Researcher: The target is a bacterial DUF433 domain-containing protein: MQNLTRITRNPEVMGGKPCIRGMRVTVGTIVGLMASGHSANDILKAYPYLEEADIYEALAYAAWRAEEIEVLLIRA

The starting nanobody is: QLQLVESGGGLVQAGGSLRLSCTASGSASIMGWFRQGPGKEREFVAVIDVSDGRTYYVDSVKGRFTISRDNAKNTLYLQMNSLKSEDTAVYYCAAFLRDRRFRIYWGKGTRVTVSS

Here is the predicted structure of the unmutated complex.
Amino acid sequence: MQNLTRITRNPEVMGGKPCIRGMRVTVGTIVGLMASGHSANDILKAYPYLEEADIYEALAYAAWRAEEIEVLLIRA
Amino acid sequence: QLQLVESGGGLVQAGGSLRLSCTASGSASIMGWFRQGPGKEREFVAVIDVSDGRTYYVDSVKGRFTISRDNAKNTLYLQMNSLKSEDTAVYYCAAFLRDRRFRIYWGKGTRVTVSS
């Protein structure tokens, strides 16, 4: 999704997984923390190098990926 | 199962305004708006954290669009001002549930057409 400026994909970082601003922190890590019951505020306090916008862009990216997966399943 | 129903779409002239609504059948931790223009991929527009009211917008809509929520009505809004032709799209409501499975729910969409 091209309008998410904080999500990066570099083959040399985490095997090309979507990461936050080139850091070794993946979108999956952020989504996983939220799935474990952590609020956005909890995550920001625990990871001071993350910013509010990083969390919301990670969620937007995950939502975009989930929609693409659903479309593929319907076609099959 | 969370159900989301959008409304408020329509035809409007450039420079005009519209307000979209999305009524949710249950609670969500974070809600947002996405859109899909003709021949384009679905893209992020705006999100609100229901717990504290924090918001985040894509740069192209900052200053023109305002996301808000009425907790009593369990309804999400998108106030769209100064509309441009590039805002023409189907607008989708999304809800993010913070539970052990972390699920994302989508509405069916509401069409917005901005004419010159």

Modeller: Every structure and outcome here is a computed prediction, with nothing measured in a lab.

Researcher: Numbering sequentially along each chain, what does the binder mutation D49E do?

Modeller: Predicted binding is reduced. The binder's D49 hydrogen-bonds to target Y56 and rests against it, whereas the glutamate candidate has no reliable pose. The extra carbon may spoil that fit.

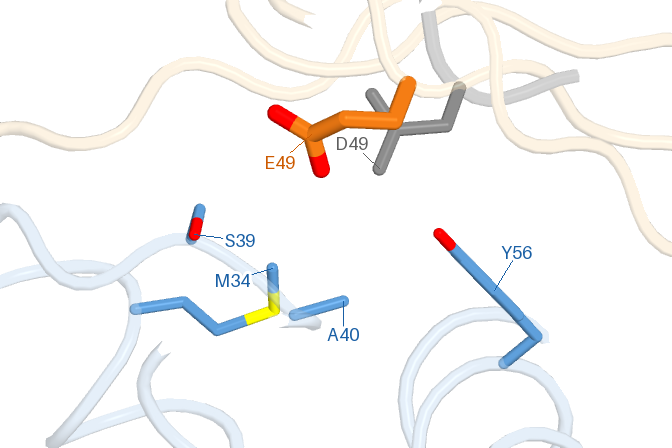
D49E beside target M34, S39, A40 and Y56, with the old side chain gray, the new one orange and target residues blue. Here and below, any dashes link polar atoms that lie close in one sampled model; the text counts only contacts that most of the models share.

Researcher: And Y56Q, at the binder's own Y56?

Modeller: It is far less likely to bind, by the model. The tyrosine lies against target A53, Y56 and E57 and hydrogen-bonds to E57. The candidate cannot be placed with confidence, perhaps because glutamine lacks the ring's broad surface.

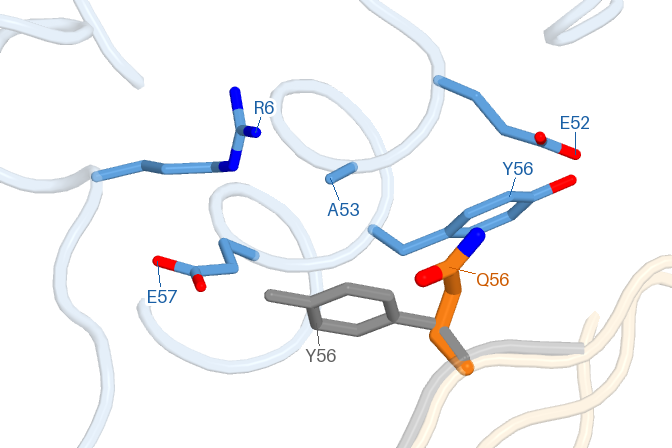
Y56Q laid onto the parent's pose, near target A53, Y56 and E57.

Researcher: What about R98M with F102W?

Modeller: Predicted affinity increases, and this becomes the parent. R98 touched target M34, G37, H38 and S39 and hydrogen-bonded to the G37 backbone; methionine instead meets the nonpolar M34 and L59. Binder position 102 keeps target V31 but trades M34, A35 and L59 for A62, A63 and A66. Binder R54 also gains contact with target Y56. Neither mutation can be credited alone.

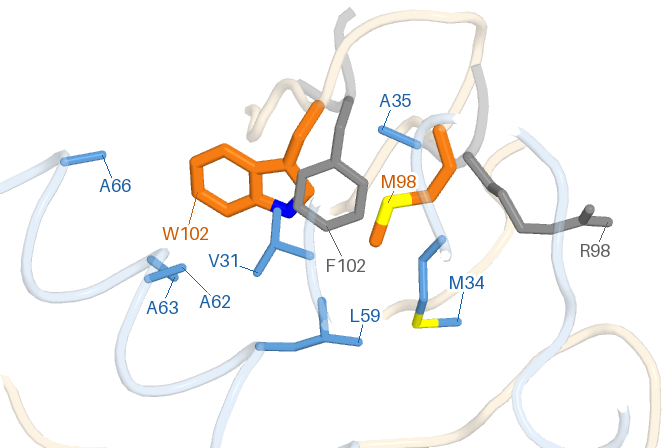
R98M and F102W among target V31, M34, L59, A62, A63 and A66.

Researcher: How does R100G fare on that parent?

Modeller: Predicted binding is sharply reduced. R100 shares a backbone-to-backbone hydrogen bond with target A35, and the glycine candidate has no dependable pose. Glycine could make the same bond, so the contact alone doesn't explain the drop.

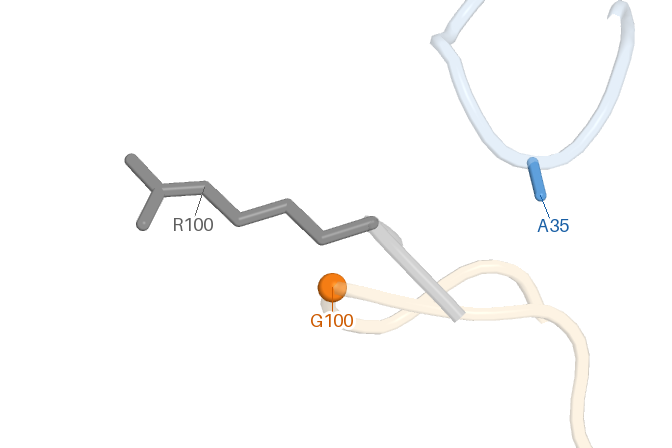
R100G next to target A35.

Researcher: Y56W together with R101D?

Modeller: That is expected to be a much weaker binder. In the parent, binder Y56 has its packing and its hydrogen bond to target E57, while R101 only grazes target A35. No trustworthy pose emerges for the pair, and the larger ring, the reversed charge or both could be responsible.

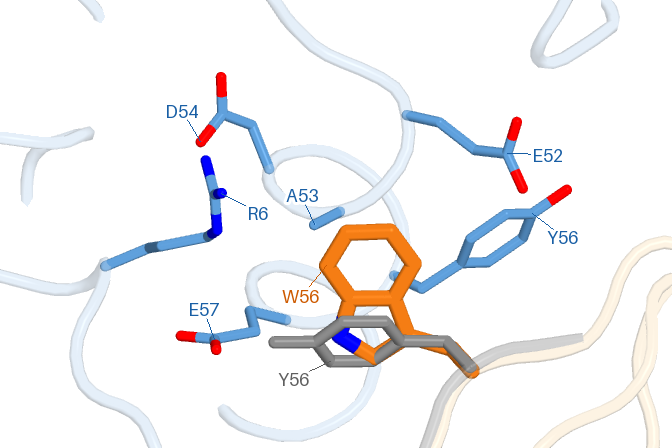
Y56W laid onto the parent's pose, near target A53, Y56 and E57.

Researcher: What happens with I104V?

Modeller: Predicted binding is improved, so valine is carried forward. Both side chains touch target A63, and binder F34 loses its contact with that alanine. The contacts give no clear reason for the gain.

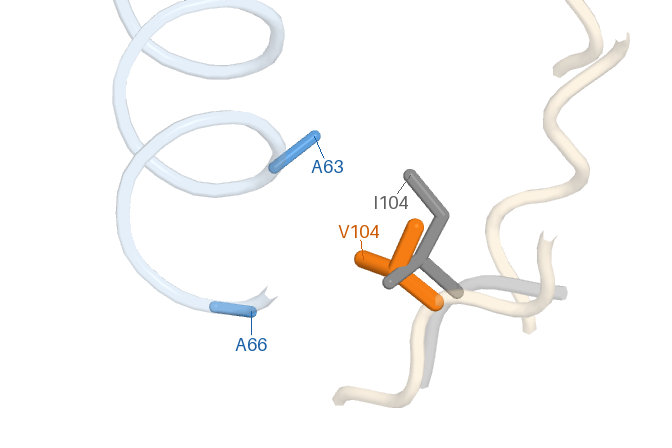
I104V beside target A63 and A66.

Researcher: And R100G with V104 in place?

Modeller: Predicted affinity is essentially unchanged, and the parent stays. Here R100 has no persistent contact, while glycine makes the backbone bond to target A35; binder R42 loses a backbone hydrogen bond to target W64. Given the earlier drop, this mutation's effect seems to depend on the parent or on variability in the predictions.

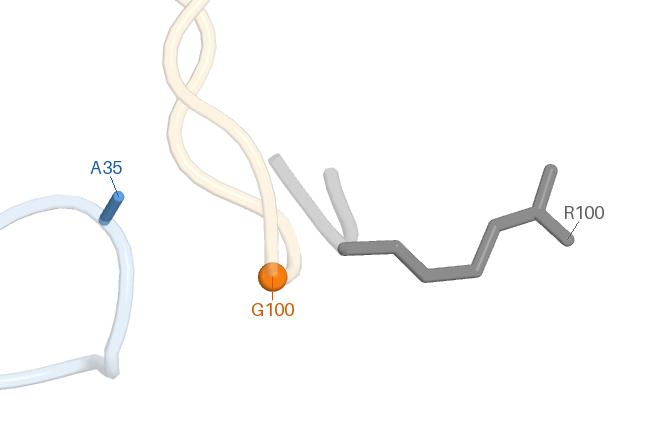
R100G with target A35.

Researcher: What does I30W do?

Modeller: Predicted affinity decreases steeply. Isoleucine touches target M34, and tryptophan reaches L59 too, but the pose shifts. Binder F34 regains target A63, while D49 loses both its hydrogen bond and its packing with target Y56, and R42 loses its backbone bond to target W64. The bulky ring probably displaces the binder.

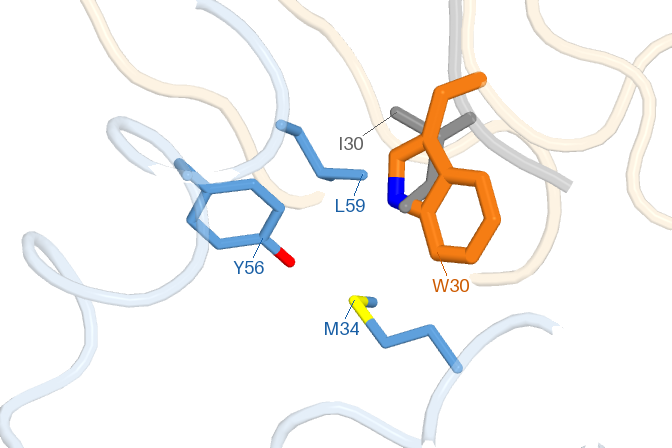
I30W near target M34, Y56 and L59.

Researcher: And I30A?

Modeller: It is less likely to bind, by the model. The contact with target M34 disappears and nothing lasting replaces it, so alanine is presumably too short to reach this nonpolar patch.

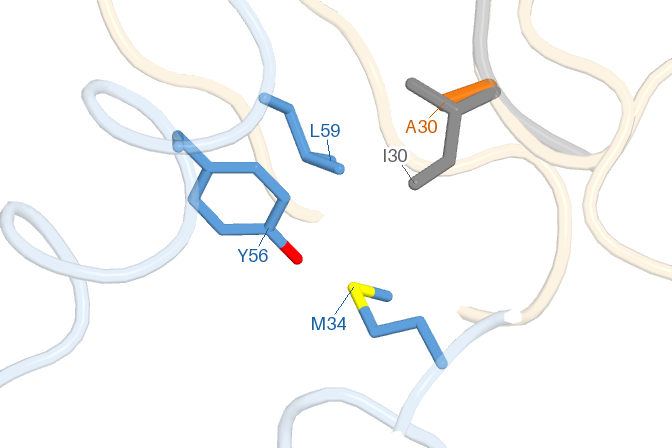
I30A near target M34, Y56 and L59.

Researcher: How about Y56W with W102V?

Modeller: Predicted binding is greatly reduced. The parent's Y56 sits on target A53, Y56 and E57, and its W102 on target V31 and L59; the candidate's placement is uncertain. Both candidates containing Y56W fare badly, which casts suspicion on losing the tyrosine, though neither isolates that mutation.

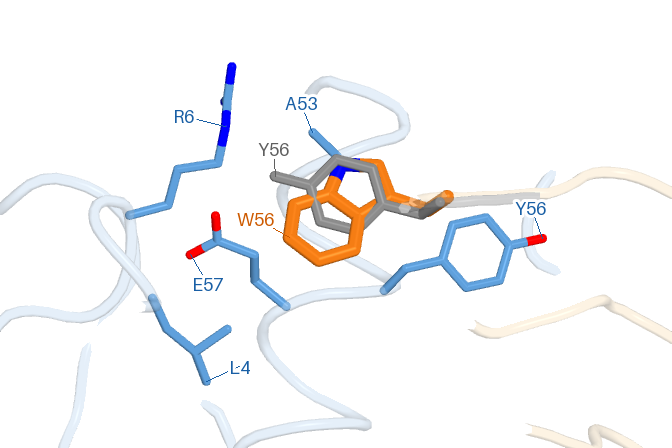
Y56W among target L4, R6, A53, Y56 and E57.

Researcher: What about W102F, back to the starting residue?

Modeller: This is expected to be a stronger binder, and it becomes the parent. Phenylalanine keeps target V31 and L59 and adds A62 and A63, although binder R42 loses its backbone bond to target W64. The smaller ring appears to sit better here, which suggests that R98M drove the earlier paired gain.

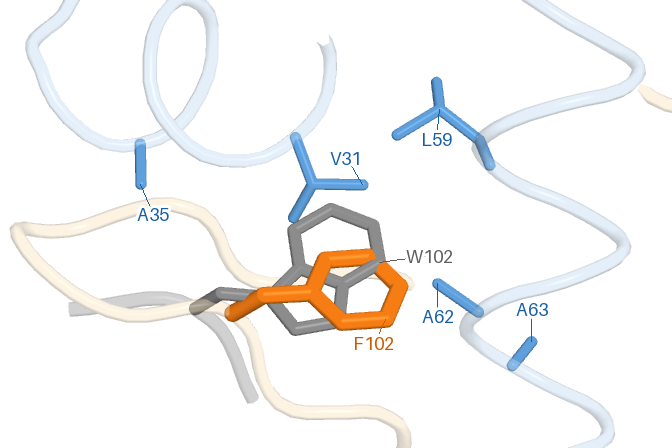
W102F among target V31, A35, L59, A62 and A63.

Researcher: And F102I?

Modeller: Predicted affinity decreases. Isoleucine holds target V31 and picks up A35 but gives up L59, A62 and A63, while binder F34 regains A63. A branched side chain apparently cannot span the surface that the flat ring covers.

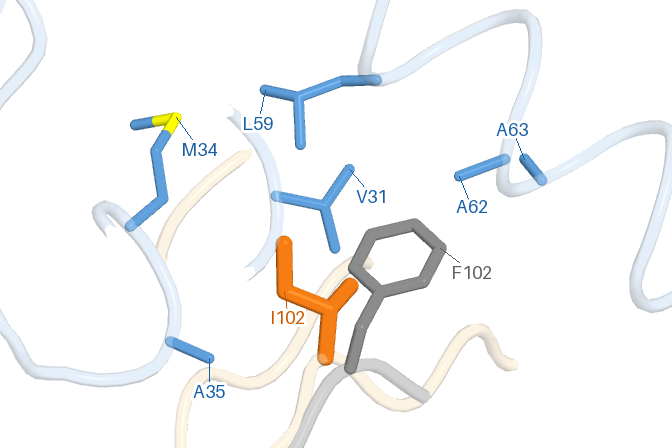
F102I among target V31, A35, L59, A62 and A63.

Researcher: What comes of S29D?

Modeller: Predicted binding is about the same, so serine stays. Neither residue makes a lasting contact with the target, which probably explains why the added charge matters little.

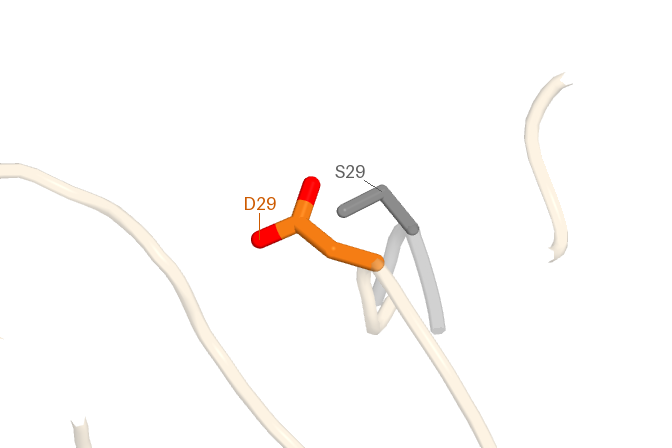
S29D, with no target residue close enough to draw.

Researcher: How does I30Y compare with the parent?

Modeller: It is expected to be a weaker binder. In this parent I30 touches target Y56, and tyrosine adds M34 and L59. Binder F34 and M98 gain target A63 and A35, respectively. However, binder D49 loses its hydrogen bond and packing with target Y56, and R54 its packing with target E52. As with tryptophan, a ring here seems to gain contact at its neighbours' expense.

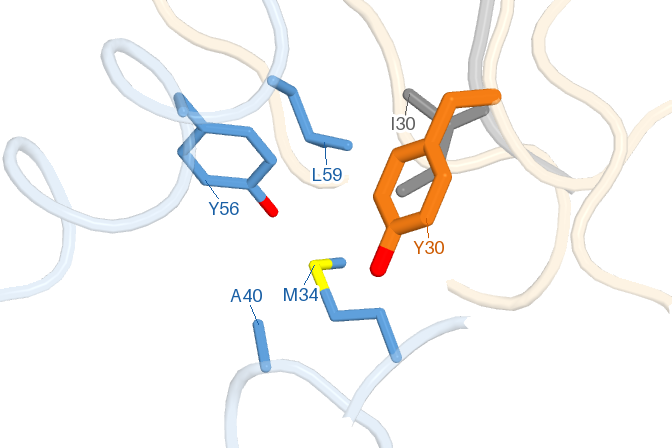
I30Y near target M34, A40, Y56 and L59.

Researcher: And D49E on the current parent?

Modeller: Predicted binding is again reduced. Glutamate keeps the hydrogen bond to target Y56 but no longer lies against it, and binder R54 loses its contact with that tyrosine too. The shorter aspartate probably allows bonding and close packing together.

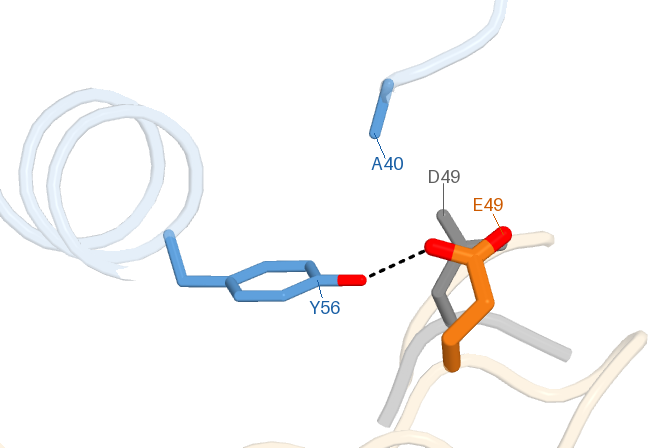
D49E beside target A40 and Y56.

Researcher: What does F96Y do?

Modeller: The candidate is more likely to bind, by the model, and becomes the parent. Both rings rest on target L59 and A63. The added hydroxyl shows no hydrogen bond to the target, so the contacts leave the gain unexplained.

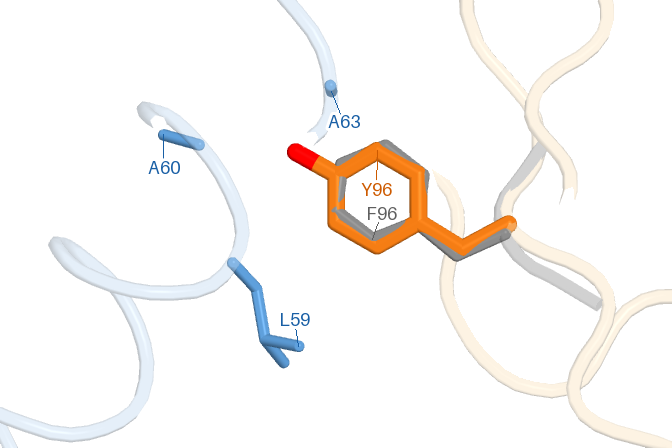
F96Y beside target L59, A60 and A63.

Researcher: Which design is best overall?

Modeller: The one carrying F96Y, R98M and I104V. Its predicted binding is greatly improved over the start, and its interface is modelled with confidence: QLQLVESGGGLVQAGGSLRLSCTASGSASIMGWFRQGPGKEREFVAVIDVSDGRTYYVDSVKGRFTISRDNAKNTLYLQMNSLKSEDTAVYYCAAYLMDRRFRVYWGKGTRVTVSS

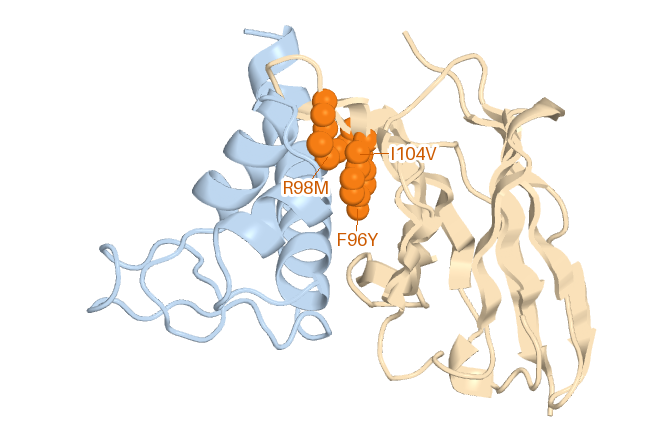
The whole final complex, with the target pale blue, the binder pale orange and the side chains changed by F96Y, R98M and I104V as orange spheres.

Researcher: So what does this target want from a binder?

Modeller: The predictions favor well-fitted hydrophobic side chains over the target's helical patch of V31, M34, L59, A62 and A63. In the binder, that means tyrosine at 96, probably methionine at 98, valine at 104, and phenylalanine at 102 in preference to tryptophan or isoleucine.

Around target Y56, they favor precise polar contacts combined with packing: a short aspartate at binder 49, and a tyrosine at binder 56 that hydrogen-bonds to target E57. Binder R54 adds a salt bridge to target E52 and a hydrogen bond to N41. Binder F34, F44, V47, V58 and W106 extend the interface, though no candidate varies them or R54.

They disfavor replacing binder Y56, lengthening D49, or swapping I30 for either alanine or a large ring, and glycine at 100 is risky. Extra contact appears to be a poor trade when it pulls binder D49 away from target Y56.